Nanobody variants against a Bacteroidota TIGR04325 family methyltransferase

A tyrosine on one of the target's strands was the landmark of this site, with an aspartate beside it and a proline-valine-alanine loop segment nearby. The target was a TIGR04325 family methyltransferase from Bacteroidota, and the binder a 115-residue nanobody.

Target sequence: MFLKKLLFKLIRRYKPRSYGWFNSYSTWQEAQNQCSGYNSDAILKKVKTSTLKVKSGEAVFERDGVIYDQIYYSWPLLSQLLLAASQNNGQLSVIDFGGSLGTTFFQNRVYLQQLKKVQWSVLEQGNFVTTGQSEIAGNGLDFFYTVEEAIQNKGEHQVLLLSCVLPYIEKPYELLDYLLKFSFEYIILESTYYNYQPYDRICIQKVDPVAYDASYPCWLLDYEKVKTIFLNDYTVLTEYETGIHFYLDGERVEYKSVIFKRKDSLQN

Starting nanobody: QLQLVESGGGLVQAGGSMRLSCAASRNIKLFTQGWHRQAPGKQRELVAKISGGAADYADSVKGRFTISRDNTKNTVYLQMNSLKVEDTAVYYCAAFDIQTGITYWGQGTQVTVSS

Here is the predicted structure of the unmutated complex.
Amino acid sequence: MFLKKLLFKLIRRYKPRSYGWFNSYSTWQEAQNQCSGYNSDAILKKVKTSTLKVKSGEAVFERDGVIYDQIYYSWPLLSQLLLAASQNNGQLSVIDFGGSLGTTFFQNRVYLQQLKKVQWSVLEQGNFVTTGQSEIAGNGLDFFYTVEEAIQNKGEHQVLLLSCVLPYIEKPYELLDYLLKFSFEYIILESTYYNYQPYDRICIQKVDPVAYDASYPCWLLDYEKVKTIFLNDYTVLTEYETGIHFYLDGERVEYKSVIFKRKDSLQN
Amino acid sequence: QLQLVESGGGLVQAGGSMRLSCAASRNIKLFTQGWHRQAPGKQRELVAKISGGAADYADSVKGRFTISRDNTKNTVYLQMNSLKVEDTAVYYCAAFDIQTGITYWGQGTQVTVSS
């Protein structure tokens, strides 16, 4: 253990944490009972306002309703999206599961604008879809409730993107079973945290109100177990991490990314 | 890693003014910054926050406090005017990292408002 890690533990012991990740709960309901959740209408209003400012060029970047002075890129993600497009005559089609009002689309639009065609289909729930459809959609960005709806309206999609989604899904393996019924060429699990030990556990996250006021249950999933779900139909194309992490129990909980490529059934 | 260092606290008479500074060890453009305070026997409360030029304030300080940010100096300021005795607290600078979801905290600076 590095001296900095030990010192960090001592500082946190003298200043009790009010925010961050907290362990452990036997059930999702137990964790949920300790959470205030969030007001979805209030969050939607904030996200709509920030997204419209980014869309108009008034702001450079937003996430979760908060505007920032700089864009950052996940270069491995962007490289994979551009590679997928290059292998499809300059055309890219993405299912962005849980993509809010299109944060990742707008984040990368300078590069996506270079492509011959982009179809970016955000899957969301409730008024996020209706607001996205009526006020945000355009230039290849669209909003749907389900993969079936996206396909019915826009055809098959090349890429499935899950950007830090799985920890917030009550039944993540059921979601993965559903998503794997569709024939995505690439599946990307982007910037998602996993347990530091080889088992699944339920925690809660309390967000610092300096960002936004929310708390919710979350999974720390077993990374190897999650990867195994895909291995019947997919191979691991690449894995990466940036060193981004948080601490739980004095241990690092790492954010990881993995890109899967569909196996060619004709090759065996 | 981000380090935050507060300065500018001290003793001031009611009705007076004071400016707090929070210097960051690196670029703060991908952070939401703010000030929390904790009065004796009270819970820590968010006082003001700033991101992308937008500021938000607790009702108890609206019109009296102004948060600002200088990205070239990696510094966030809290201008406190028309100070009241109830503003007496330890003031903490905070920065929320959009990339990790982690909040970094300064060590705090005491503000004491005397009548």

All structures and binding effects here were computed, so they are plausible guesses and not measurements. Numbering runs sequentially along each chain, without an antibody scheme. Each round changed the working design, meaning the best nanobody so far, and was compared with it.

Round 1. F96W enlarged a CDR3 ring that rested on target Ala211. The predicted binding outlook was strongly negative. The variant had no reliable placement on the target, perhaps because an indole was too big for the space beside that loop.

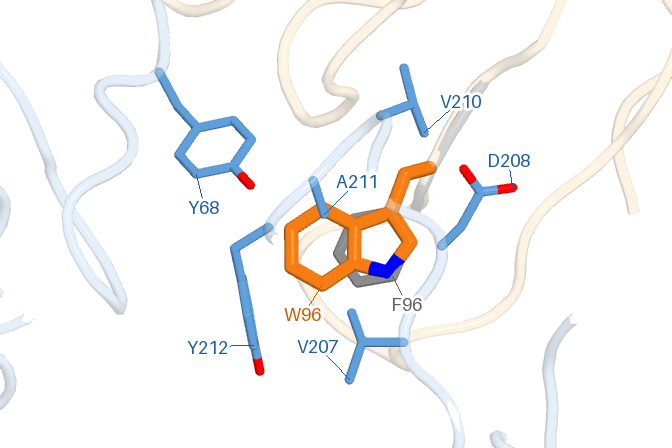
F96W overlaid on the earlier pose near target Val210 and Ala211, with the old side chain gray, the new one orange and target residues blue. The close-ups each come from a single predicted structure, whose polar contacts are dashed; the text counts only contacts that most of the models share.

Round 2. K29Y, G52V and G53K came together. Lys29 in CDR1 lay against target Asp69 and Gln70; in CDR2, Gly52 hydrogen-bonded backbone to backbone with target Ile67, and Gly53 grazed target Asp69. Modelled binding was severely impaired, with no trustworthy complex. Replacing the glycines may have disrupted the backbone pairing, but no change was tested alone.

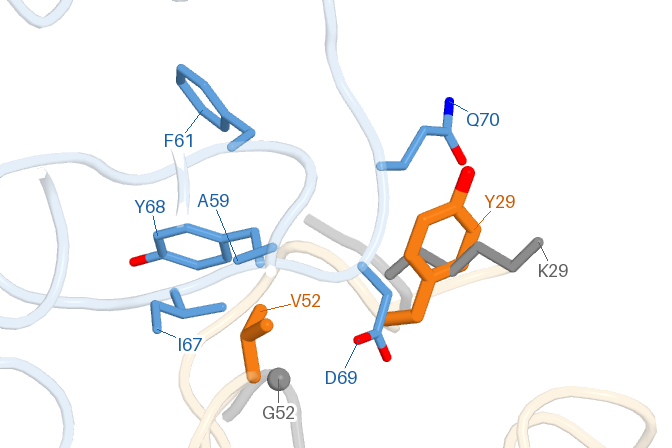
K29Y and G52V overlaid on the earlier pose near target Ile67, Asp69 and Gln70.

Round 3. L30W replaced a CDR1 leucine nestled against target Gln70 and Tyr72. In silico, affinity fell far below that of the working design. The binding mode became uncertain, possibly because this spot could not accommodate a broad, rigid ring.

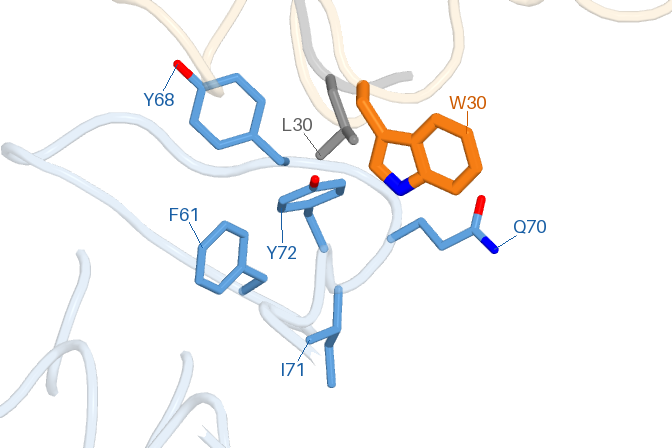
L30W beside target Gln70, Ile71 and Tyr72.

Round 4. I98H swapped the CDR3 isoleucine that leaned on the landmark tyrosine, target Tyr68. The short version of the prediction: much worse binding. No dependable arrangement emerged, and a polar imidazole was probably a poor substitute for hydrocarbon against that ring.

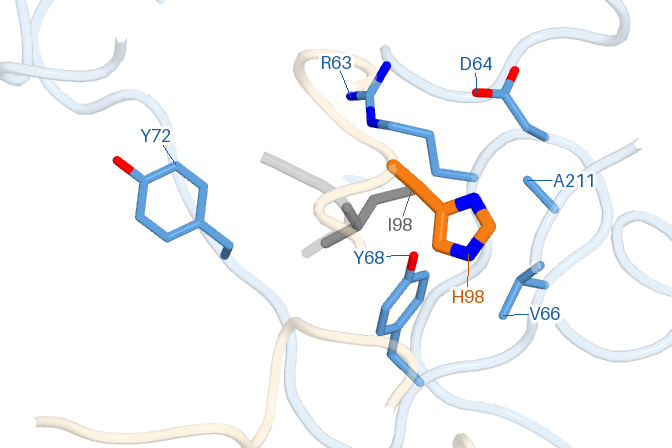
I98H beside target Arg63, Tyr68 and Tyr72.

Round 5. F31D replaced a CDR1 phenylalanine that only brushed target Tyr68. Predicted affinity was heavily compromised, and the nanobody's position was unresolved. So light a contact did not explain the loss; the ring may have supported CDR1 itself.

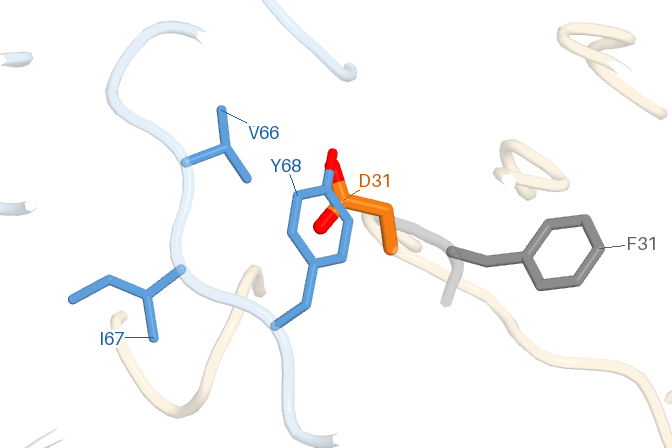
F31D overlaid on the earlier pose near target Val66, Ile67 and Tyr68.

Round 6. I102G removed a CDR3 side chain that touched target His245 and Phe246. It seemed to enhance computed affinity and was carried forward. Gly102 made no lasting contact, and binder Trp105 lost its contact with target Tyr19. Lost contacts did not explain a gain, though glycine may have relieved strain in the loop.

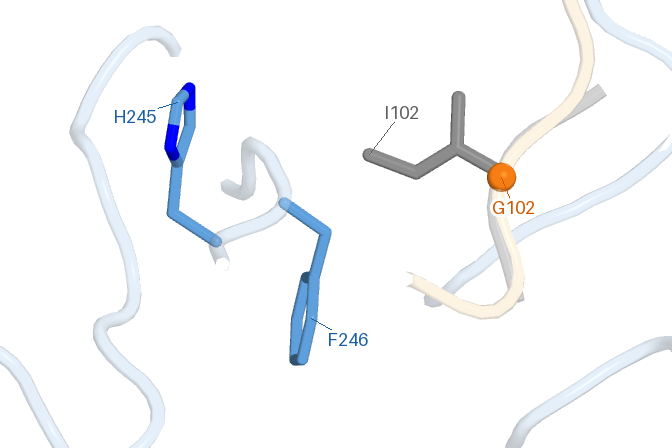
I102G beside target His245 and Phe246.

Round 7. F96W was tried again, now with Gly102 present, replacing the ring against target Ala211. The computed outlook was strongly negative. Once more no convincing complex formed, suggesting that the glycine had made no room for tryptophan.

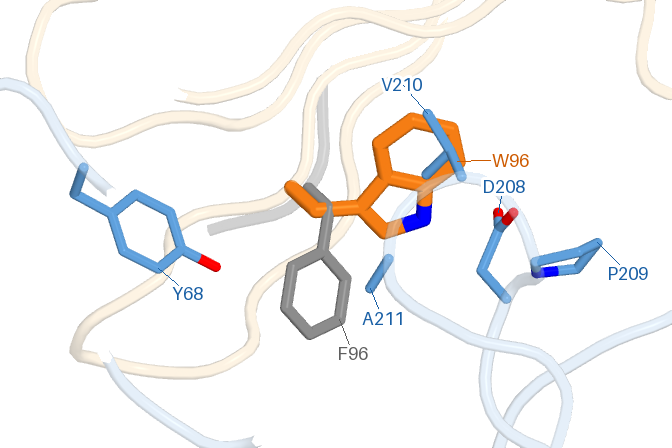
F96W overlaid on the earlier pose near target Pro209, Val210 and Ala211.

Round 8. K49H changed a CDR2 lysine that hydrogen-bonded to the backbone of target Pro209 and Ala211 and lay along target Val210. Predicted binding was badly impaired, leaving no clear docking position. Histidine likely lacked the reach to serve those backbone carbonyls.

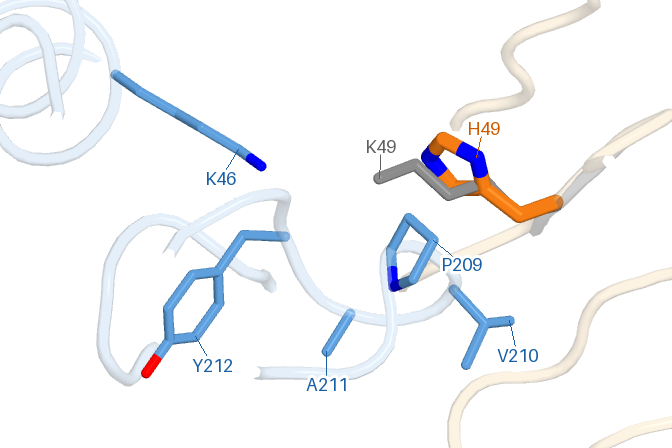
K49H overlaid on the earlier pose near target Pro209, Val210 and Ala211.

Round 9. I98E put an acid in place of the isoleucine, which by then touched target Arg63, Tyr68 and Tyr72. In silico, affinity declined steeply, and no contacts could be assigned with confidence. Despite the nearby arginine, the site apparently preferred a nonpolar group to either glutamate or histidine.

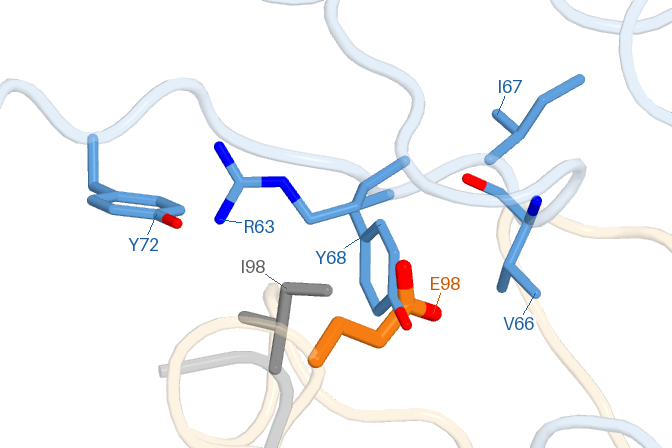
I98E overlaid on the earlier pose near target Arg63, Tyr68 and Tyr72.

Round 10. K49W replaced the lysine that engaged target Pro209, Val210 and Ala211. In short, much worse binding was expected, and the pose was unreliable. Like histidine, tryptophan presumably could not imitate a flexible chain ending in an ammonium group.

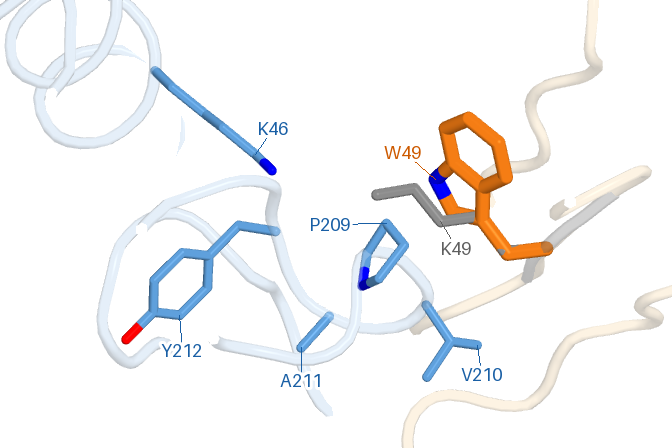
K49W overlaid on the earlier pose near target Lys46, Pro209 and Val210.

Round 11. G34E added a side chain where CDR1 skimmed target Val210. Modelled affinity was severely compromised, with no settled orientation. Glutamate may have crowded the valine or been repelled by target Asp208.

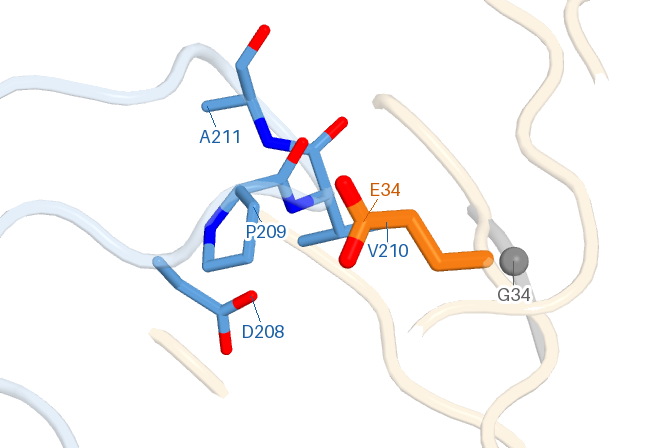
G34E overlaid on the earlier pose near target Asp208 and Val210.

Round 12. T32A, A54E and G101N changed all three CDRs. Thr32 sat against target Val210 and Ala211, Ala54 had no consistent partner, and Gly101 just reached target Trp21. The combination seemed to raise predicted affinity greatly, and it joined the working design. Ala32 kept the Ala211 contact, Glu54 formed a salt bridge with Lys53 on a target helix, and Asn101 settled against Trp21. In the framework, His36 gained contact with target Tyr19 and Pro209, and Trp105 regained Tyr19. Charge pairing and a closer fit could both have helped, but no single change could be credited.

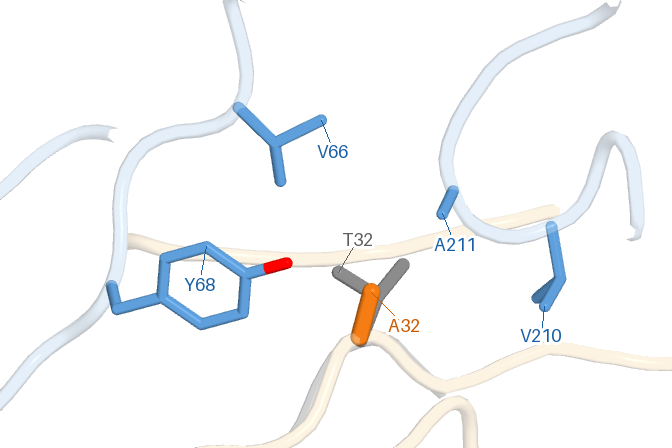
T32A beside target Tyr68, Val210 and Ala211.

Round 13. K29G removed a side chain lying against target Asp69 and Gln70, at a position whose backbone hydrogen-bonded to that of Asp69. The predicted outlook was neutral, and the working design kept lysine. Gly29 bonded to the backbones of both target residues, while binder Leu30 picked up target Ile71. These gains may have offset the lost packing.

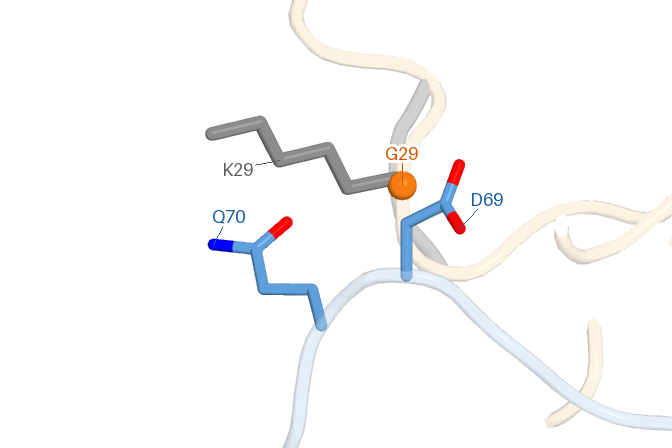
K29G beside target Asp69 and Gln70.

Round 14. A94R lengthened a CDR3 residue in faint contact with target Asp208 and Val210. Computed binding was greatly impaired. Arg94 formed a salt bridge with Asp208, and binder Asn101 reached target Ile244, but binder Lys29, Ala32 and His36 lost their packing against target Gln70, Ala211 and Tyr19, respectively. The arginine's bulk probably shifted the interface, costing more than the salt bridge returned.

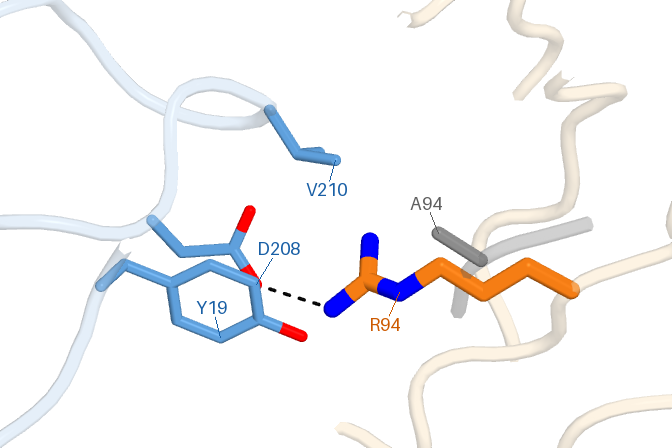
A94R beside target Tyr19, Asp208 and Val210.

Round 15. N27E, L30Y and F96P were combined. Asn27 in CDR1 grazed target Gln70, Leu30 met target Gln70 and Tyr72, and Phe96 covered target Val207 and Ala211. In silico, affinity dropped far below the working design's, without a credible complex. The result fitted the earlier sensitivity of positions 30 and 96, although blame could not be divided.

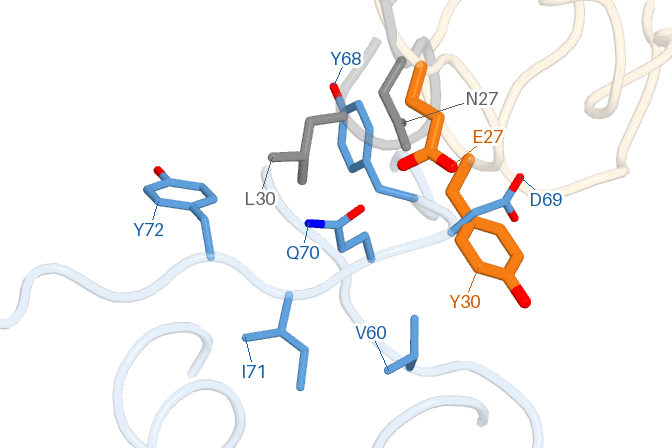
L30Y and N27E overlaid on the earlier pose near target Gln70 and Tyr72.

Round 16. Q33L replaced a CDR1 glutamine in marginal contact with target Val210. It seemed to enhance predicted affinity and was kept. Leu33 still hardly reached the valine; elsewhere, binder Asn27 gained a hydrogen bond to target Gln70, and binder Ser51 lost its bond to the backbone of target Ile67. The local contact did not explain the gain, which may have come from a change in CDR1's shape.

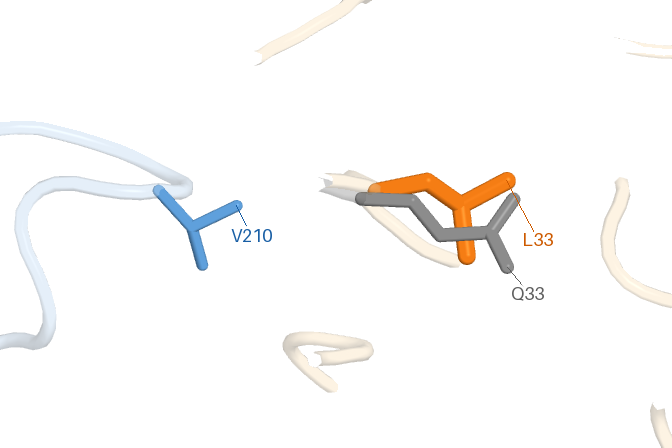
Q33L beside target Val210.

The best design carried T32A, Q33L, A54E, G101N and I102G. It was predicted to bind far better than the start, with a confidently modelled interface.

Final nanobody: QLQLVESGGGLVQAGGSMRLSCAASRNIKLFALGWHRQAPGKQRELVAKISGGEADYADSVKGRFTISRDNTKNTVYLQMNSLKVEDTAVYYCAAFDIQTNGTYWGQGTQVTVSS

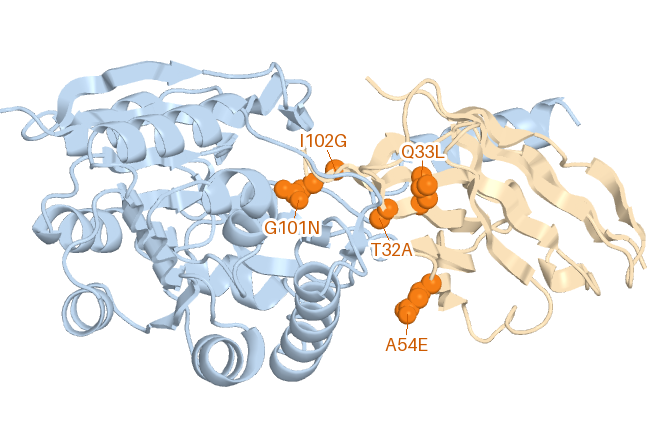
The final complex, with the target pale blue, the binder pale orange and side chains that differ from the start as orange spheres.

The predictions favored medium-sized aliphatic side chains facing the target's tyrosines: binder Leu30 against Tyr72, and binder Ile98 among Phe61, Arg63 and Tyr68. Target Asp69 was held by the nanobody's Arg69, Asn71 and backbone at position 29, where the side chain appeared dispensable. Around the target loop from Val207 to Ala211, they favored a binder with phenylalanine at 96, lysine at 49 to reach the backbone, and small residues at 34 and 94, with His36 and Thr103 hydrogen-bonding to target Asp208.

They also favored the binder's Ala32, Glu54 and Asn101 as a set, along with Gly102 and Leu33, whose benefits were probably indirect. The things to avoid in the binder were tryptophan at 30 or 96, rings at 49, polar groups at 98, acids at 31 or 34, and arginine at 94, even with a salt bridge on offer.